Biochemist: The target is flagellar FliJ from Marinagarivorans, with this sequence: MSDKTKRMSLILELAEKDVESAANTFADAKARLASERHKLDDILNYLNDYAAANEAGNLRLSSEQLMRQRAFVGQLSQAQSQQRLLIAQNERDVEHKKSLWQKAHLKQRAMQDLVKRMSDEAQAQADKKEEKLLDEWAQQQFVRSESHAKLH

The starting design is a 63-residue minibinder: MDREERERKLREMEEFARRNPDSEELQEVLAKVREAFESGDERKFRQYALEFRGERIQILLQR

The two are predicted to dock like this:
């Protein structure tokens, strides 16, 4: 009985640890996705601020500095596309990790249900054994009582 | 643009630069941003802050 209870407790503990591990992995994937989205935001905000500053005449650059900056801005279109692809990859990884977390959670619930059924069966068997012992005790009391009465 | 906002932006730039000590370009631009902040030159601050953000983007995209 104590050993069976210890085994069931261990099984549930392992399932709970699996859920926790999957939850941590899922959280890490979400953090990476947020980080990559921030990089895209940085690119887009830079382009907007650059265009606004250039139109307002707030940039005082040499001809060489201007050419280098134009080349950098031109490269940002390709960087933007590559960042969007990376974000899409990270979005898929997040969905995958979410699926793994959901599966671990369902497995834990299944193990909880199994343990409950086994506990209910063990209790039912204990109740049956107790009932038999009480019947046997009652019959023994009847036999002892009948024997005592005959001595008189 | 108020001074408190410029100071907040400068602190953010300093934090990023501290994590990237090997980029000479980033450190040079940060020095220009600091100089513009201390002098109160808002136009230069905005210009050098934009340049800093460009250097930051180049670093982030390498990772």

Where do they meet?

Structural biologist: Every structure and binding verdict here is computed, not measured. The binder's third helix lies along two helical stretches of the target, one carrying Asp42, Ile43, Tyr46, Asp49 and Tyr50, the other Phe72. It also reaches the target loop around Asn58, Leu59 and Arg60. Each step mutates the parent sequence, meaning the best binder so far, and is compared with it.

Biochemist: Estimate whether p.Arg53Ala + p.Ile57Phe improves, impairs or maintains binding.

Structural biologist: In helix 3, binder Arg53 rests on target Tyr46 and forms a salt bridge with Asp49, while Ile57 sits among target Asp42, Ile43, Tyr46 and Phe72. The pair is predicted to impair binding greatly. No reliable pose emerges, so I can only infer that losing the charge pair, crowding position 57, or both are responsible.

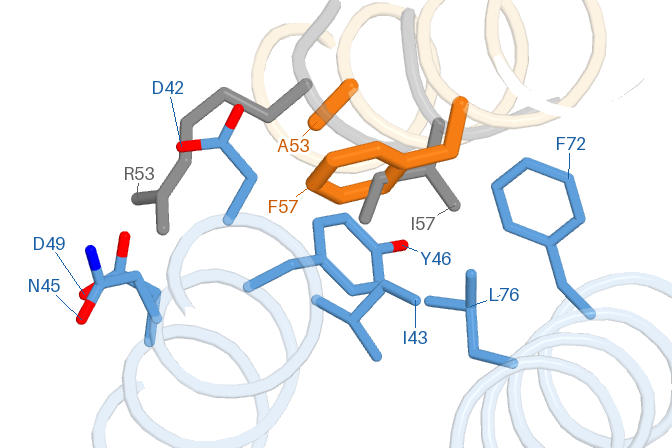
Binder p.Arg53Ala + p.Ile57Phe is shown with old side chains in gray, new ones in orange, and target residues, including Tyr46, Asp49 and Phe72, in blue. In every panel, a dashed line is a polar contact in that particular model; the text goes by what most predictions agree on, which may be fewer bonds.

Biochemist: Is p.Gln47Met + p.Leu50Met good or bad news for binding?

Structural biologist: On the same helix, Gln47 touches target Leu59 and hydrogen-bonds to the Arg60 backbone, and binder Leu50 lies against target Tyr46 and Tyr50. The prediction is bad news. The new contacts are uncertain, but methionine cannot donate a hydrogen bond as glutamine does, and may fit the tyrosines less well than leucine.

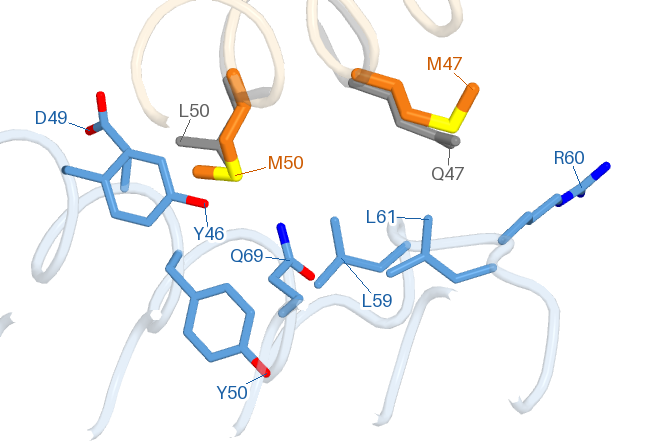
Binder p.Gln47Met + p.Leu50Met is shown with target Tyr46, Tyr50, Leu59 and Arg60.

Biochemist: With p.Arg43Trp + p.Ile57Trp, would the binder hold on more firmly?

Structural biologist: Besides Ile57, this replaces helix 3's Arg43, which hydrogen-bonds to the target's Asn58 backbone and leans on its Arg60 despite their like charges. No, the predicted hold is less firm. The binder has no dependable placement, and either tryptophan may be too bulky.

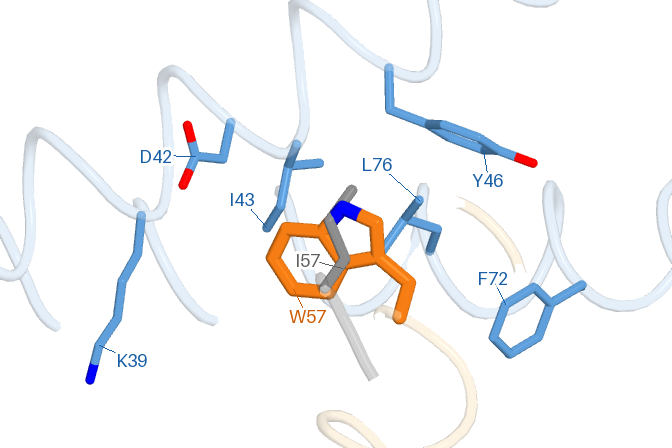
Binder p.Ile57Trp is shown with target Asp42, Ile43, Tyr46 and Phe72.

Biochemist: What is your estimate for p.Gln47Val + p.Ile57Pro?

Structural biologist: Binder Gln47 holds the target loop, and Ile57 spans both target helices. Modelled binding is impaired, with no trustworthy pose. Proline tends to disrupt helices and valine's side chain cannot hydrogen-bond, so either could contribute.

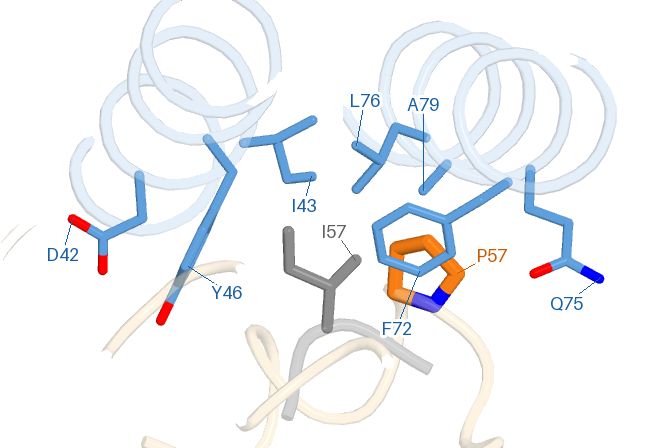
Binder p.Ile57Pro is shown with target Ile43, Tyr46, Phe72 and Leu76.

Biochemist: What is the news on p.Gln47Tyr + p.Ile57Asn?

Structural biologist: The same contacts with the target's loop and helices are at stake. The predicted news is very bad, and the pose is unresolved. Asparagine would bring a polar amide into a largely hydrophobic patch, while tyrosine may not reproduce glutamine's bond to the loop.

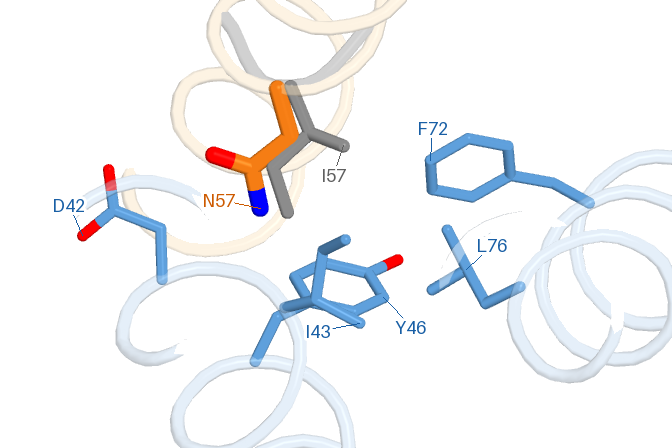
Binder p.Ile57Asn is laid onto the parent sequence's pose, beside target Ile43, Tyr46 and Phe72.

Biochemist: Would p.Arg53Lys + p.Arg56Leu give a firmer hold?

Structural biologist: These helix 3 arginines pair with target Asp49 and Asp42, respectively. No, the computed hold is weaker, with no clear pose. Leucine removes one charge, and lysine keeps the other on a shorter side chain, which may suit these aspartates less well.

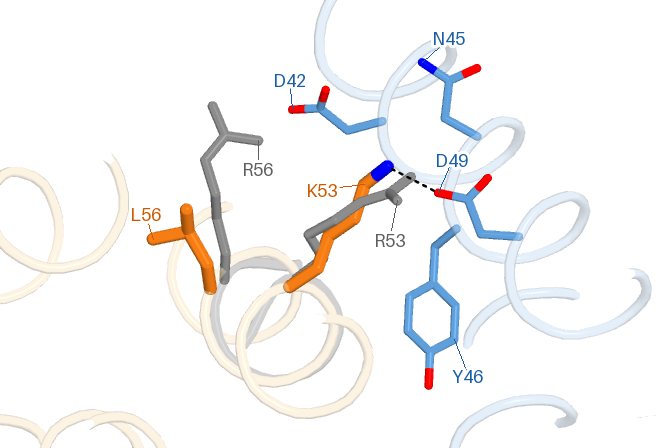
Binder p.Arg53Lys + p.Arg56Leu is shown with target Asp42, Asn45, Tyr46 and Asp49.

Biochemist: Estimate the effect of p.Arg46Trp + p.Leu50Met + p.Ile57Asn.

Structural biologist: Binder Arg46, also in helix 3, only grazes target Asn58, whereas Leu50 and Ile57 flank target Tyr46. Predicted binding is greatly impaired. The binder cannot be placed with confidence, but disturbing both hydrophobic neighbours of that tyrosine is a plausible cause.

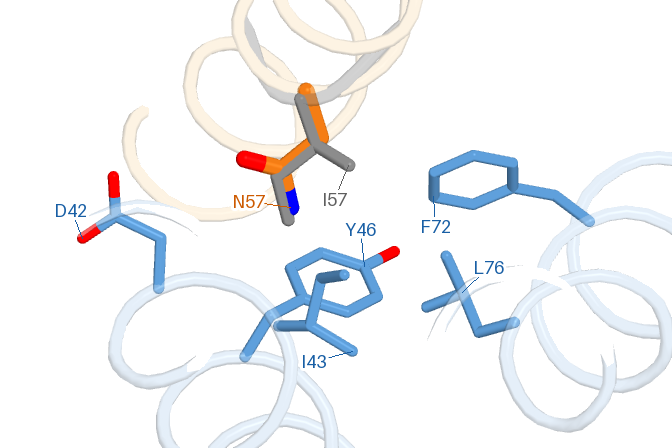
Binder p.Ile57Asn is overlaid on the parent sequence's pose, with target Asp42, Ile43 and Tyr46.

Biochemist: Is p.Arg11Glu + p.Glu55Arg good or bad news?

Structural biologist: Neither Arg11 in helix 1 nor Glu55 in helix 3 touches the target steadily. The prediction is very good news, and this becomes the parent sequence. Binder Arg55 now lies against target Phe72. Binder Leu50 gains target Asp49, Leu61 reaches target Lys39, and Gln58 hydrogen-bonds to target Gln75, although Arg53 leaves target Tyr46. Arginine's flat, charged end suits aromatic rings, which may explain the gain, but position 11 could also contribute.

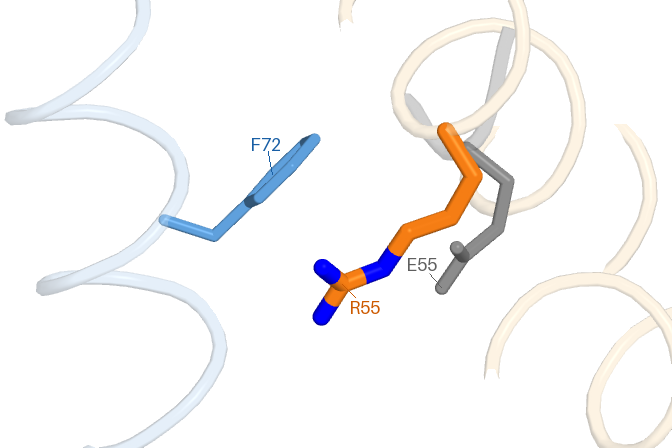
Binder p.Glu55Arg is shown with target Phe72.

Biochemist: Would the binder grip more firmly with p.Tyr48Asn + p.Gln58Glu?

Structural biologist: In helix 3, Tyr48 brushes target Gln65, and Gln58 contacts target Phe72 and Gln75. No, the modelled grip is less firm. Binder Asn48 makes no lasting contact, and Glu58 keeps target Phe72 but loses the Gln75 hydrogen bond. Binder Arg53 gains contacts, yet Leu50, Arg55 and Leu61 lose their recent ones. A negative charge may be unwelcome beside the ring.

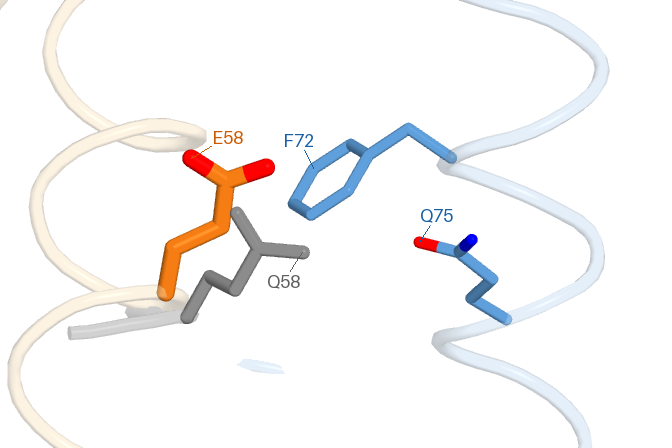
Binder p.Gln58Glu is shown with target Phe72 and Gln75.

Biochemist: Does p.Glu7Arg + p.Ile57Val + p.Leu61Val improve, impair or maintain binding?

Structural biologist: Binder Glu7, in helix 1, has no steady target partner. Ile57 now touches target Asp42, Ile43 and Tyr46, and Leu61, late in helix 3, touches target Lys39 and Ile43. Predicted binding improves, so all three mutations carry forward. Binder Arg7 makes no steady contact either, Val57 keeps target Asp42 and Ile43, and Val61 keeps target Ile43. Binder Arg53 adds packing against target Asp49 and a bond to its Asn45 backbone, while binder Leu60 loses a backbone bond to target Lys39. Smaller side chains may let the helix settle differently, though the contacts don't clearly explain the gain.

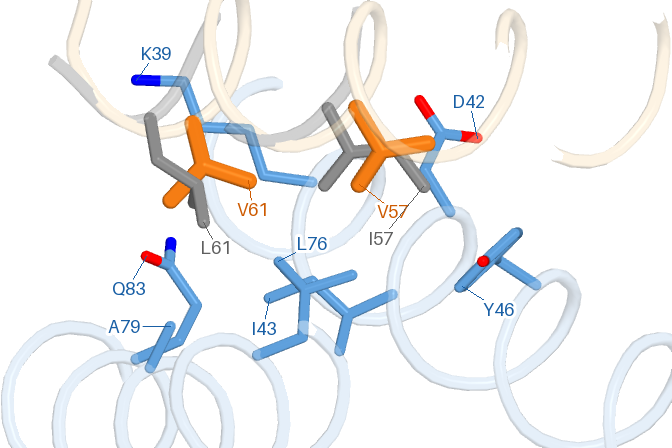
Binder p.Ile57Val + p.Leu61Val is shown with target Lys39, Asp42, Ile43 and Tyr46.

Biochemist: What news does p.Arg55Ile + p.Leu60His + p.Arg63Glu bring?

Structural biologist: Binder Arg55 rests on target Phe72, while Leu60 in helix 3 and Arg63 in the tail just skim target Lys39. It is very bad news for predicted binding. Binder Ile55 still meets that ring, His60 and Glu63 remain marginal, and Gln47 gains target Leu61. The contacts explain little, though losing positive charge may matter.

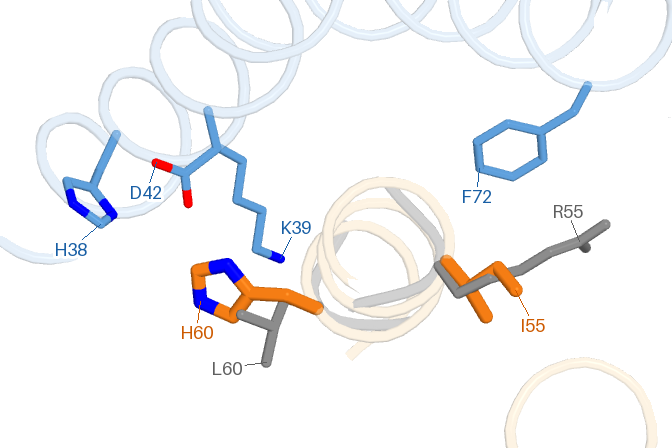
Binder p.Arg55Ile + p.Leu60His is shown with target His38, Lys39, Asp42 and Phe72.

Biochemist: Would p.Arg43Glu + p.Arg53Tyr tighten the hold?

Structural biologist: Binder Arg43 contacts target Asn58 and Arg60, and Arg53 engages target Asn45 and Asp49. No, the expected hold is far weaker, without a credible pose. Glutamate might seem a better neighbour for target Arg60, but any benefit is apparently outweighed, perhaps by losing the salt bridge to target Asp49.

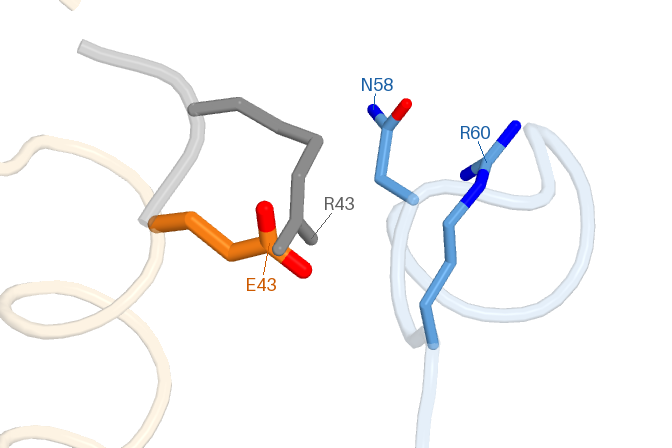
Binder p.Arg43Glu is shown with target Asn58 and Arg60.

Biochemist: Estimate what p.Arg53Tyr + p.Arg63Glu does.

Structural biologist: Binder Arg53 pairs with target Asp49, while Arg63 hardly reaches target Lys39. Computed binding is greatly impaired, and the pose is again uncertain. Every replacement of Arg53 so far accompanies a loss, suggesting its salt bridge matters, although none comes alone.

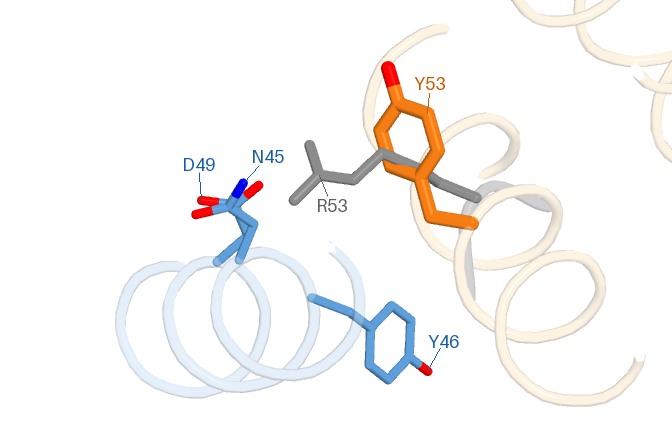
Binder p.Arg53Tyr is shown with target Asn45, Tyr46 and Asp49.

Biochemist: Is p.Val57Ser + p.Gln58Phe + p.Arg63Tyr good or bad news?

Structural biologist: Binder Val57 touches target Asp42 and Ile43, Gln58 meets target Phe72 and Gln75, and Arg63 grazes target Lys39. It is neither: predicted binding is about the same, and the parent sequence stays. Binder Ser57 keeps valine's partners, Phe58 spreads over target Phe72, Gln75, Leu76 and Ala79, and Tyr63 has no steady contact. Among other shifts, binder Arg56 regains its bridge to target Asp42 while Arg53 loses some contacts. Gains and losses may cancel.

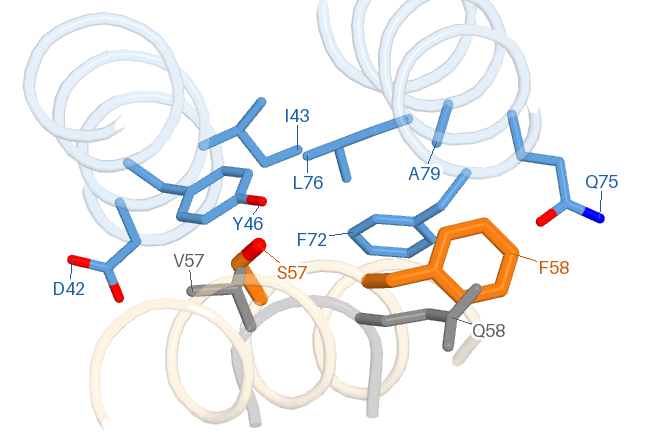
Binder p.Val57Ser + p.Gln58Phe is shown with target Ile43, Phe72, Leu76 and Ala79.

Biochemist: With p.Glu51Ile + p.Gln58Met, would it hold more firmly?

Structural biologist: Binder Glu51, in helix 3, scarcely meets target Gln69, and Gln58 touches target Phe72 and bonds to Gln75. Yes, the predicted hold is firmer, making this the parent sequence. Binder Ile51 nestles against target Leu61 and Gln69, and Met58 covers target Phe72, Gln75, Leu76 and Ala79. Binder Glu28, in helix 2, gains a salt bridge to target Arg68, Gln47 reaches target Leu61, and Tyr48 hydrogen-bonds to target Gln65. Broader hydrophobic coverage probably helps, though I cannot divide the credit.

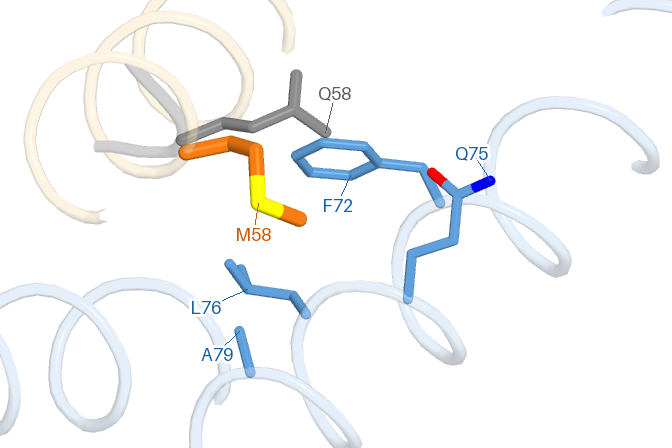
Binder p.Gln58Met is shown with target Phe72, Gln75, Leu76 and Ala79.

Biochemist: Estimate whether p.Leu50Phe + p.Ile51Leu + p.Arg55Leu improves, impairs or maintains binding.

Structural biologist: Binder Leu50 lies on target Tyr46 and Tyr50, and Ile51 on target Leu61 and Gln69. Binder Arg55 touches target Phe72 and now hydrogen-bonds to Gln69. Predicted binding is greatly impaired. Binder Phe50 keeps both tyrosines and adds target Asp49, but Leu51 loses target Leu61, and Leu55 keeps the ring without the hydrogen bond. Binder Arg43 and Gln47 also lose loop contacts, so the new shapes may shift the helix.

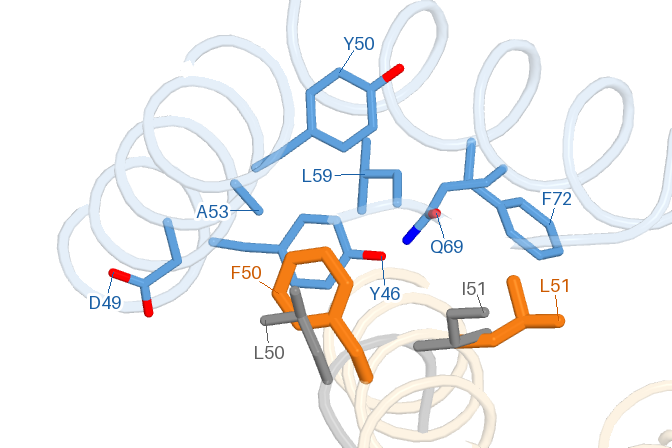
Binder p.Leu50Phe + p.Ile51Leu is shown with target Tyr46, Asp49, Tyr50 and Gln69.

Biochemist: Which design comes out best overall?

Structural biologist: It carries p.Glu7Arg + p.Arg11Glu + p.Glu51Ile + p.Glu55Arg + p.Ile57Val + p.Gln58Met + p.Leu61Val, and is predicted to bind far better than the start, with a confidently modelled interface: MDREERRRKLEEMEEFARRNPDSEELQEVLAKVREAFESGDERKFRQYALIFRGRRVMILVQR

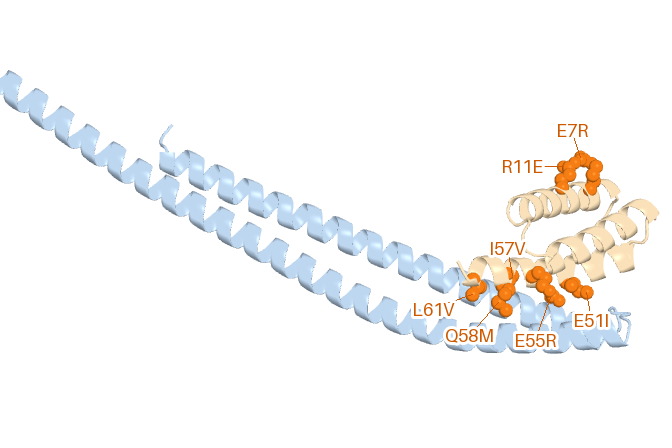
The whole final complex is shown with the target in pale blue, the binder in pale orange, and side chains that differ from the start as orange spheres.

Biochemist: So what does this target want from a binder?

Structural biologist: The predictions favor a helix with well-fitted hydrophobic side chains: Leu50 against target Tyr46 and Tyr50, Ile51 against target Leu61, Met58 across target Phe72, Leu76 and Ala79, and compact valines at 57 and 61 beside target Ile43. Around these they favor polar anchors: Arg53 for target Asp49, Arg55 for target Phe72 and Gln69, and Arg43 and Gln47 for the target loop's backbone.

They disfavor replacing those anchors, and likewise aromatics, proline or asparagine at binder position 57, methionine or phenylalanine at 50, and glutamate at 58. Because every step combines mutations, each preference for a single position remains an inference.